Designing a nanobody against an FeS assembly SUF system protein

The chemical problem at this site was to grip a surface that mixed acidic side chains, an arginine, greasy patches and the exposed backbone of a strand. The target was an FeS assembly SUF system protein from Bacteroidota, and the binder was a nanobody, numbered sequentially along its chain. Every structure and outcome here was a model's prediction, with nothing measured at the bench.

Target: METDEDALAEVVIDKIKLVYDPEIPLNVYDLGLIYRVDINNYDVAITMTLTNPACPSGSEIAGAVKRVIEDIPGVRSTTVRVTFDPPYSPEMMSDAARLELGLL

Starting nanobody: QVQLQESGGGLVQPGGSLRLSCAASGSIIRLGIMGWYRQVPGKERELVATIYTAGGTEFADSARGRFTISRGNAKNTVYLQMNNLKPEDTAVYYCWSDDFSDDSSHTWGQGTQVTVSS

Predicted complex (target, then binder):
């Protein structure tokens, strides 16, 4: 671990894991909804998707991701962008999520 | 934007192995969807392997069972381990990263040559 930004990336991931999907009882990171995490000089940018584009809770989920990252000491700004391209696929799940859902 | 740099290509005998590396350069930390394409001259390029942000992976049928893709330490490095190489695996291998732009653009490396020769 070479820089404060490297350490920040690990904390950011841990914080995102606190946010759960309302339809599938897993956190949004292990479910594969985070497409990219960018950290530049304590500015954090998240690109993510939702399991259902028509989900009325979509803005609430993105807001929760933004909030958990903003609470990290030292973070200057946090942006969260929602995209549906590429479309979500279960292949994006972590091994932990597959095990939890019995999809091995 | 980040720049991608491939390494690890070379000449190898059939049945051999190579490990390709792709490192994102610059001061930005990027954890995202990355992978590998390959191209044989005169043919269409082919997606070989993808690694997703949370660690999920996908492979082309030609690579499944022989190749693995992994992410390195938190330095945005991705590896393609190629085992049991065959002459038909000879190609230029390109690392790519999805940039999620409206134009479906990818960030590409410059490519590394893999030659499998009996």
């Amino acid at each position: 671990m070479e820089t404060d930004e490297d350490a920040l990336a690990e904390v950011v991931i841990d914080k995102i894991k606190l946010v759960y999907d309302p339809e599938i009882p897993l956190n949004v990171y292990d479910l594969g909804l985070i497409y990219r995490v960018d950290i530049n000089n304590y500015d954090v940018a998240i690109t993510m998707t939702l399991t259902n584009p028509a989900c009325p809770s979509g803005s609430e989920i993105a807001g929760a991701v933004k909030r958990v990252i903003e609470d990290i000491p030292g973070v200057r700004s946090t942006t969260v962008r929602v995209t549906f391209d590429p479309p979500y696929s279960p292949e994006m799940m972590s091994d932990a999520a597959r095990l939890e859902l019995g999809l091995l | 934007q980040v720049q991608l740099q491939e390494s690890g290509g070379g000449l190898v005998q059939p049945g051999g192995s190579l490990r390709l590396s792709c490192a994102a350069s610059g001061s930005i930390i990027r954890l995202g969807i990355m992978g590998w394409y390959r191209q044989v001259p005169g043919k269409e390029r082919e997606l070989v392997a993808t690694i997703y942000t949370a660690g999920g992976t996908e492979f082309a049928d030609s690579a499944r069972g022989r190749f693995t893709i992994s992410r390195g330490n938190a330095k945005n490095t991705v590896y393609l381990q190629m085992n049991n190489l065959k002459p038909e695996d000879t190609a230029v291998y390109y690392c790519w990263s999805d940039d999620f732009s409206d134009d479906s653009s990818h960030t590409w490396g410059q490519g590394t040559q893999v030659t499998v020769s009996s």

At the start, the binder's CDR1 loop paired its backbone with target Tyr35, Val37 and Ile39. CDR2 reached target Tyr29, Ile34, Glu91 and Met92, while CDR3 laid Phe100 against target Tyr35, Arg36, Thr47 and Pro86. Each round changed the running best, initially this design.

1. We began with tyrosine 52 to proline and phenylalanine 100 to methionine. The predicted verdict was a large loss. The model could no longer place the binder reliably. Two aromatic rings had left the interface, one from beside target Glu91 and Met92 and one from the Tyr35 patch, and either might have mattered.

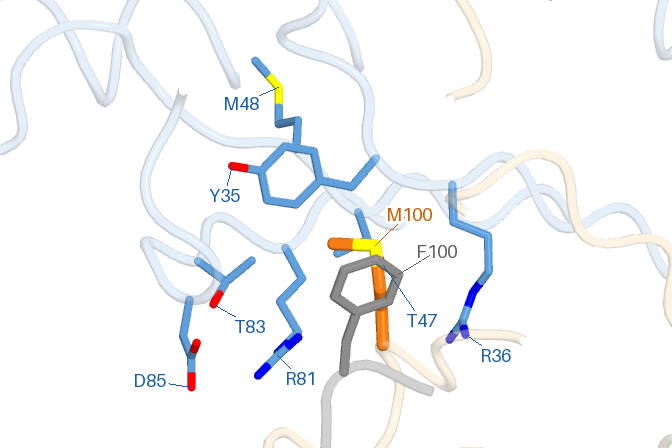
Phenylalanine 100 to methionine, overlaid on the earlier pose near target Tyr35, Arg36 and Thr47, with the old side chain gray, the new orange and target residues blue. These views use one predicted model apiece and draw its polar contacts as dashes; a bond that most other predictions lack is treated as absent in the text.

2. With threonine 53 to tyrosine, glutamate 58 to asparagine and aspartate 98 to glutamate, the binder was expected to grip far more loosely. The new tyrosine reached target Ile13 and Val37 but lacked threonine's hydrogen bonds to Tyr29, Ile34 and Tyr35. Binder residue 98 also lost its bond to target Arg36, and CDR1 its pairing with Ile39. The bulky ring may have displaced its neighbors.

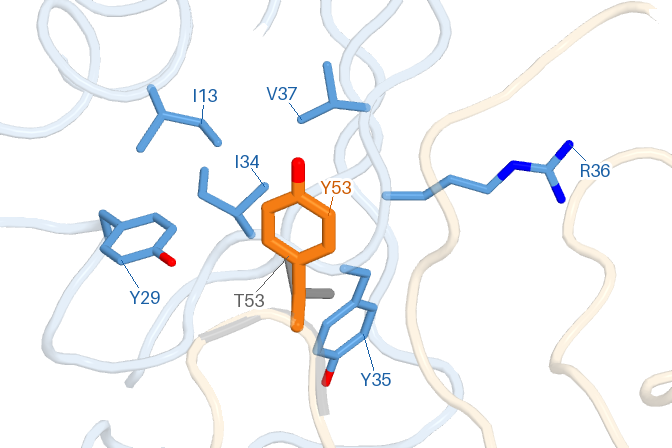
Threonine 53 to tyrosine, among target Ile13, Tyr29, Ile34 and Val37.

3. Next came alanine 54 to tyrosine and aspartate 98 to glutamate, by the model's reckoning a much weaker binder. Residue 54, in CDR2, stayed against target Tyr29 but traded Ser94 for Gly32, while Glu98 kept the backbone bond to target Arg36. Binder Glu58 left target Glu91, perhaps because the larger ring shifted the loop.

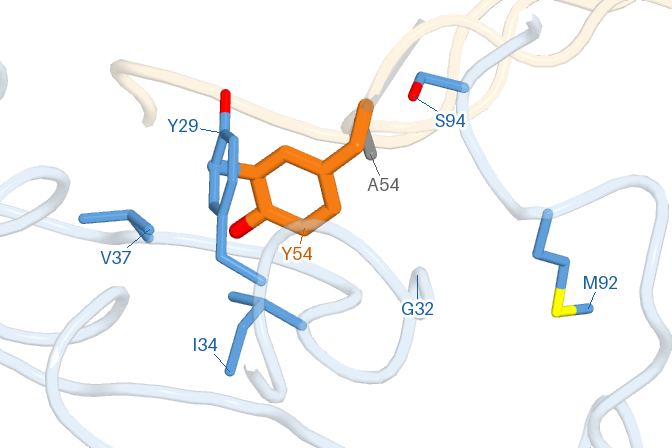
Alanine 54 to tyrosine, near target Tyr29, Gly32 and Ser94.

4. For isoleucine 29 to histidine with glycine 32 to tyrosine, both in CDR1, computed affinity declined. Histidine bonded to target Asp6 but gave up the backbone pairing with Ile39. Tyr32 leaned on target Arg36, which glycine had only grazed. The new contacts apparently did not repay the lost pairing.

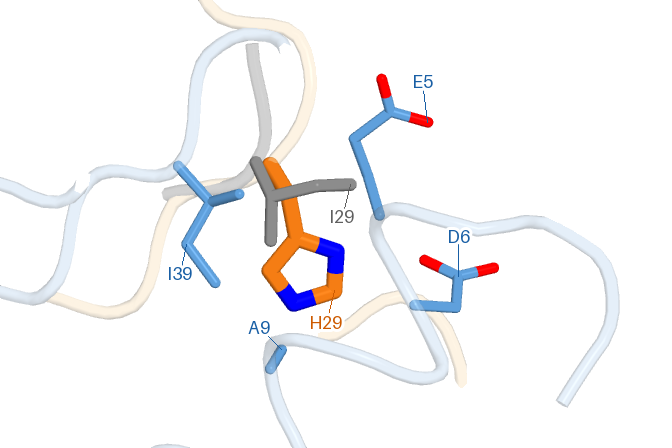
Isoleucine 29 to histidine, near target Glu5, Asp6 and Ile39.

5. After isoleucine 28 to serine and isoleucine 29 to phenylalanine, predicted affinity improved, and both changes were carried forward. Ser28 hydrogen-bonded to target Asp38 and took over the pairing with Ile39, while Phe29 lay against Arg36. Binder Arg30 left target Arg36 and its Asp38 salt bridge for Glu5, Ala9 and the Val37 backbone. This rearrangement plausibly helped by separating two positive charges and giving Asp38 a hydroxyl in place of a greasy neighbor.

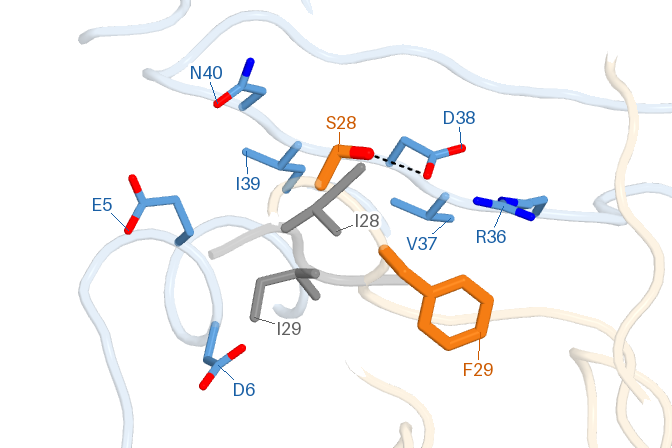
Isoleucine 28 to serine and isoleucine 29 to phenylalanine, beside target Arg36, Asp38 and Ile39.

6. For glycine 32 to aspartate, isoleucine 33 to leucine and glutamate 58 to arginine, the predicted binding outlook was negative. Asp32 met target Arg36, and Arg58 formed a salt bridge with Glu91. But Leu33 lost isoleucine's backbone bond to target Tyr35, and binder Ser28 lost its hydrogen bonds. Attractive charges seemingly could not offset a disturbed strand pairing.

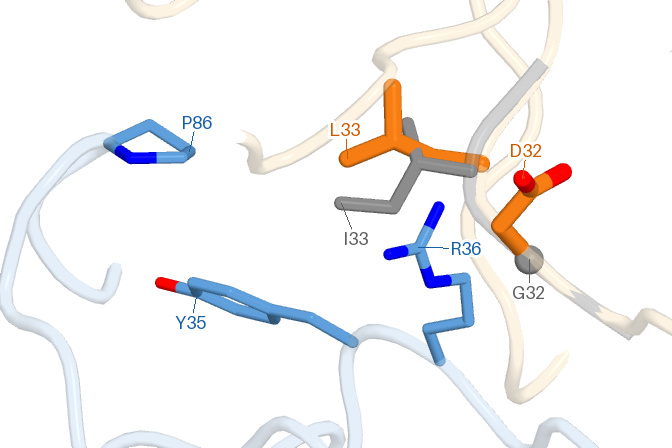
Glycine 32 to aspartate and isoleucine 33 to leucine, near target Tyr35, Arg36 and Pro86.

7. We then took serine 28 to histidine and threonine 53 to tyrosine, and the computed verdict was a large loss. His28 bonded to target Glu5 instead of Asp38 and Ile39. Tyr53 again touched more of the target but shed threonine's hydrogen bonds, and binder Arg30 lost its pairing with target Val37. As in round 2, crowding was a plausible cause.

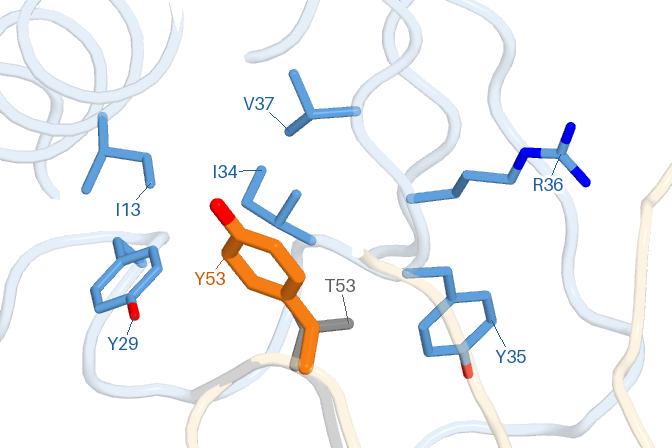
Threonine 53 to tyrosine, among target Ile13, Tyr29, Ile34 and Tyr35.

8. Once tyrosine 52 went to phenylalanine and serine 101 to alanine, the modelled grip was about as tight as the running best's, which stayed. Phe52 still rested on target Glu91 and Met92, and residue 101 still only brushed Arg81. Neither hydroxyl seemed necessary.

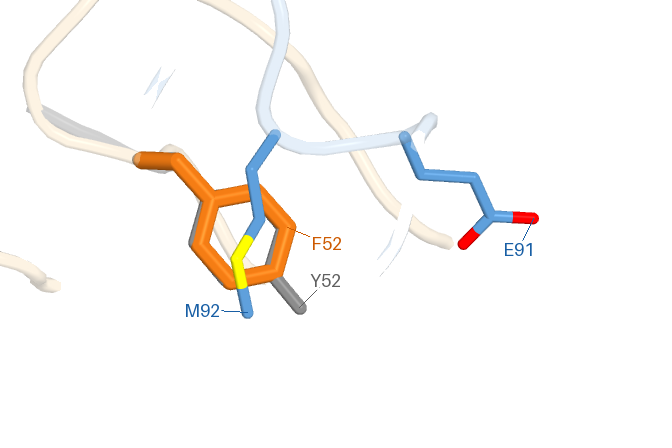
Tyrosine 52 to phenylalanine, beside target Glu91 and Met92.

9. Phenylalanine 29 to tyrosine, glycine 32 to arginine and tyrosine 52 to arginine made, by the model's reckoning, a far weaker binder. No dependable complex emerged, so there were no new contacts to read. A positive charge near target Arg36 and the missing ring at binder position 52 were both suspects.

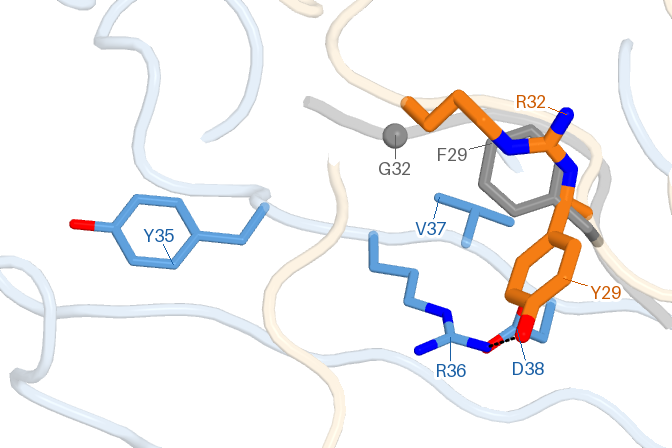
Phenylalanine 29 to tyrosine and glycine 32 to arginine, near target Tyr35, Arg36 and Asp38.

10. With serine 28 to leucine, arginine 30 to leucine and threonine 53 to glutamine, affinity fell steeply in silico. Leu28 lost the bonds to target Asp38 and Ile39. Leu30 kept greasy contacts but neither the Asp6 salt bridge nor the Val37 pairing, and Gln53 dropped the bonds to the target's Ile34 and Tyr35 backbone. These losses could not be weighed separately.

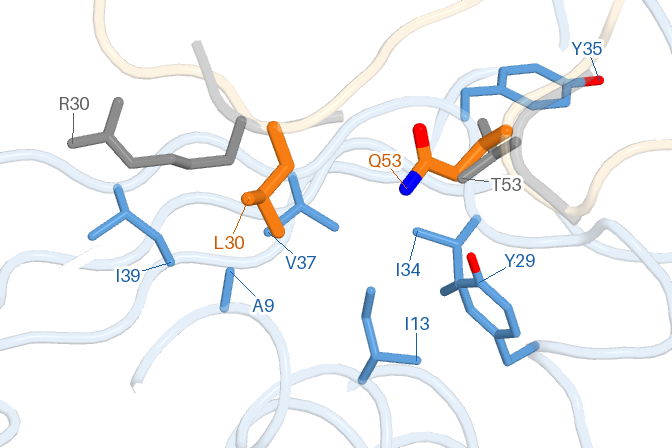
Arginine 30 to leucine and threonine 53 to glutamine, near target Ala9, Tyr29, Ile34 and Val37.

11. After phenylalanine 29 to tyrosine and arginine 30 to tyrosine, predicted affinity was retained, and the running best stood. The positions roughly swapped jobs: binder Tyr29 faced target Asp6 and Ala9 and paired with Ile39, while Tyr30 covered Arg36. CDR1 apparently had more than one workable arrangement.

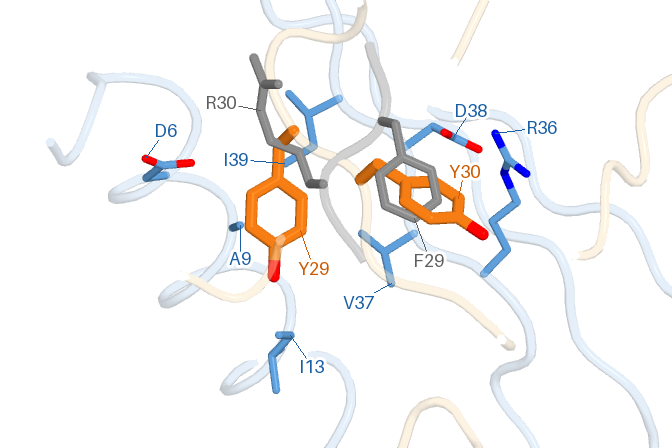
Phenylalanine 29 to tyrosine and arginine 30 to tyrosine, with the old binder overlaid on the new pose, near target Ala9, Arg36 and Ile39.

12. For tyrosine 52 to aspartate and serine 101 to proline, the computed outlook was strongly negative. Asp52 kept target Met92 but lost Glu91, and binder Ala54 came away from target Tyr29 and Ser94. Pro101 remained marginal. Replacing a ring with an acid near a glutamate probably unsettled CDR2.

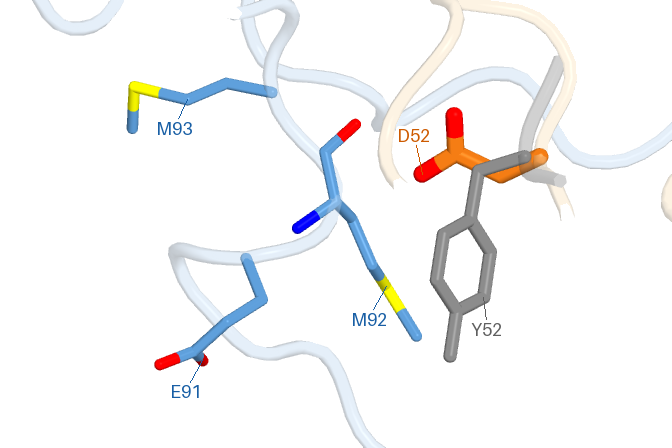
Tyrosine 52 to aspartate, near target Glu91, Met92 and Met93.

13. We tried arginine 30 to histidine, isoleucine 33 to valine and aspartate 98 to glutamate, and the predicted verdict was a loss. All three kept their backbone bonds, but His30 lost the salt bridge to target Asp6 and contact with Glu5 and Ile39. That may have contributed, although round 11 had managed without the arginine.

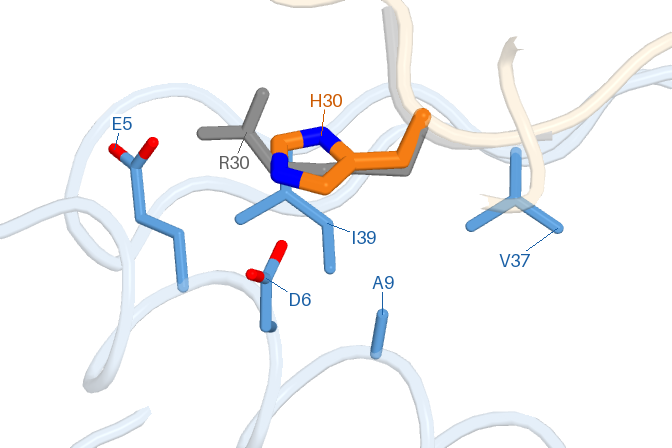
Arginine 30 to histidine, near target Glu5, Asp6, Ala9 and Val37.

14. With glycine 32 to arginine, tyrosine 52 to arginine and glycine 56 to valine, the expected grip was far looser. As in round 9, which shared both arginines, the model found no trustworthy placement. Valine also added bulk where glycine had skirted target Met93, but its share was unknown.

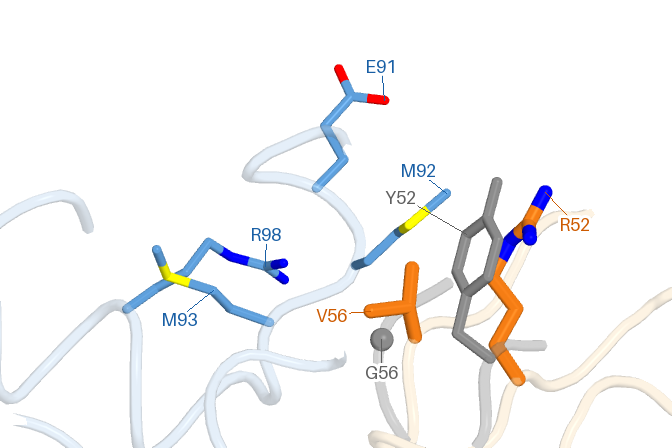
Glycine 56 to valine and tyrosine 52 to arginine, near target Glu91, Met92, Met93 and Arg98.

15. Threonine 53 to valine, glutamate 58 to serine and aspartate 98 to glutamine gave, by the model's reckoning, a stronger binder, and all three were carried forward. Valine, shaped like threonine, kept the backbone bond to target Tyr29 and nestled against Tyr29, Ile34 and Tyr35. It lost the other hydrogen bonds, so size may have mattered more here than polarity. Ser58 removed an acid beside target Glu91, which now bonded to binder Tyr52, and Gln98 traded the Arg36 bond for contact with Pro86. No single change could claim the gain.

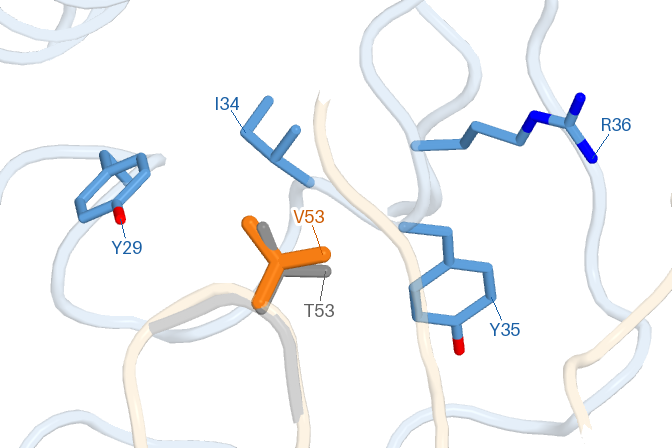
Threonine 53 to valine, among target Tyr29, Ile34 and Tyr35.

16. With arginine 30 to serine and serine 104 to asparagine, computed affinity was on par with the running best, which was kept. Ser30 exchanged salt bridges to target Glu5 and Asp6 for hydrogen bonds to Arg36 and Asp38. Binder Phe29 took over the Ile39 pairing from Ser28, and Asn104, in CDR3, reached target Asp85. The trades seemed to balance.

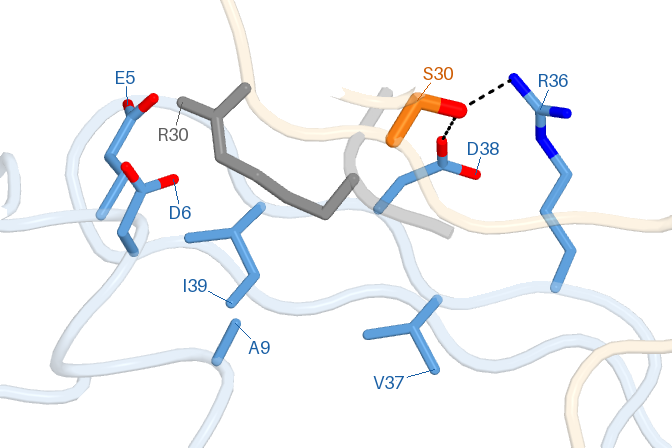
Arginine 30 to serine, near target Glu5, Asp6, Arg36 and Asp38.

17. After arginine 30 to serine, aspartate 103 to asparagine and serine 104 to asparagine, predicted affinity again held level, and nothing was adopted. CDR1 rearranged as before, but neither asparagine held a steady contact. The earlier bond to target Asp85 therefore looked dispensable.

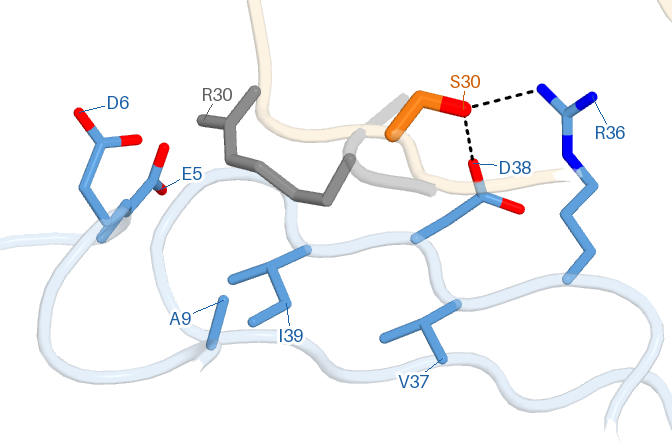
Arginine 30 to serine, with target Arg36, Val37, Asp38 and Ile39.

18. For aspartate 102 to proline and serine 104 to asparagine, the predicted outlook was neutral, and the running best stayed. Neither CDR3 position engaged the target steadily before or after, which probably explained the indifference.

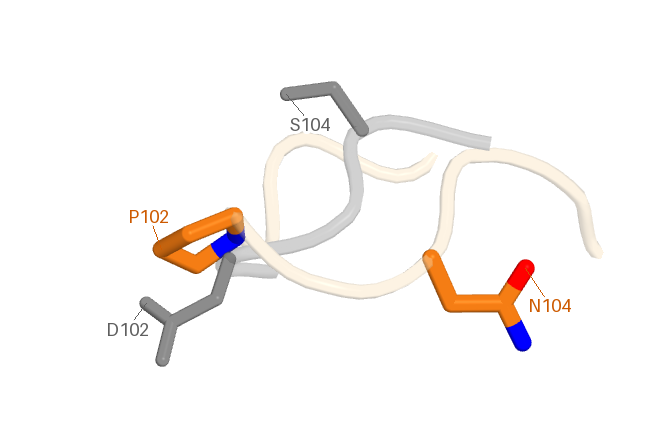
Aspartate 102 to proline and serine 104 to asparagine, with the old binder overlaid on the new pose and no target residue close enough to draw.

The best design overall came from round 15 and carried Ser28, Phe29, Val53, Ser58 and Gln98. Its interface was modelled with confidence, and it was predicted to bind better than the start.

Final nanobody: QVQLQESGGGLVQPGGSLRLSCAASGSSFRLGIMGWYRQVPGKERELVATIYVAGGTSFADSARGRFTISRGNAKNTVYLQMNNLKPEDTAVYYCWSQDFSDDSSHTWGQGTQVTVSS

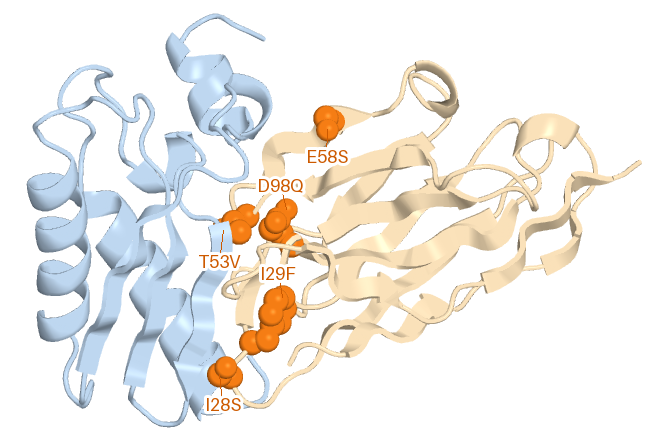
The final complex, with the target pale blue, the binder pale orange and the changed side chains as orange spheres.

What, then, did this target want? The predictions favored CDR1 backbone pairing with target Tyr35, Val37 and Ile39, supported by binder Ser28, Leu31 and Ile33. Binder positions 29 and 30 could trade roles, with an aromatic ring or a serine facing target Arg36, and arginine at 30 was optional. In CDR2 they favored an aromatic ring at 52 against target Glu91 and Met92, a compact branched residue at 53, and a small neutral one at 58. In CDR3, Phe100 made broad contact and was joined by a neutral Gln98, while 101 to 104 appeared to contribute little.

The predictions disfavored variants with larger residues at binder positions 53 or 54, a charge or proline at 52, glutamate at 98, or any tested replacement of Gly32. Since these always arrived with other changes, each remained an inferred caution.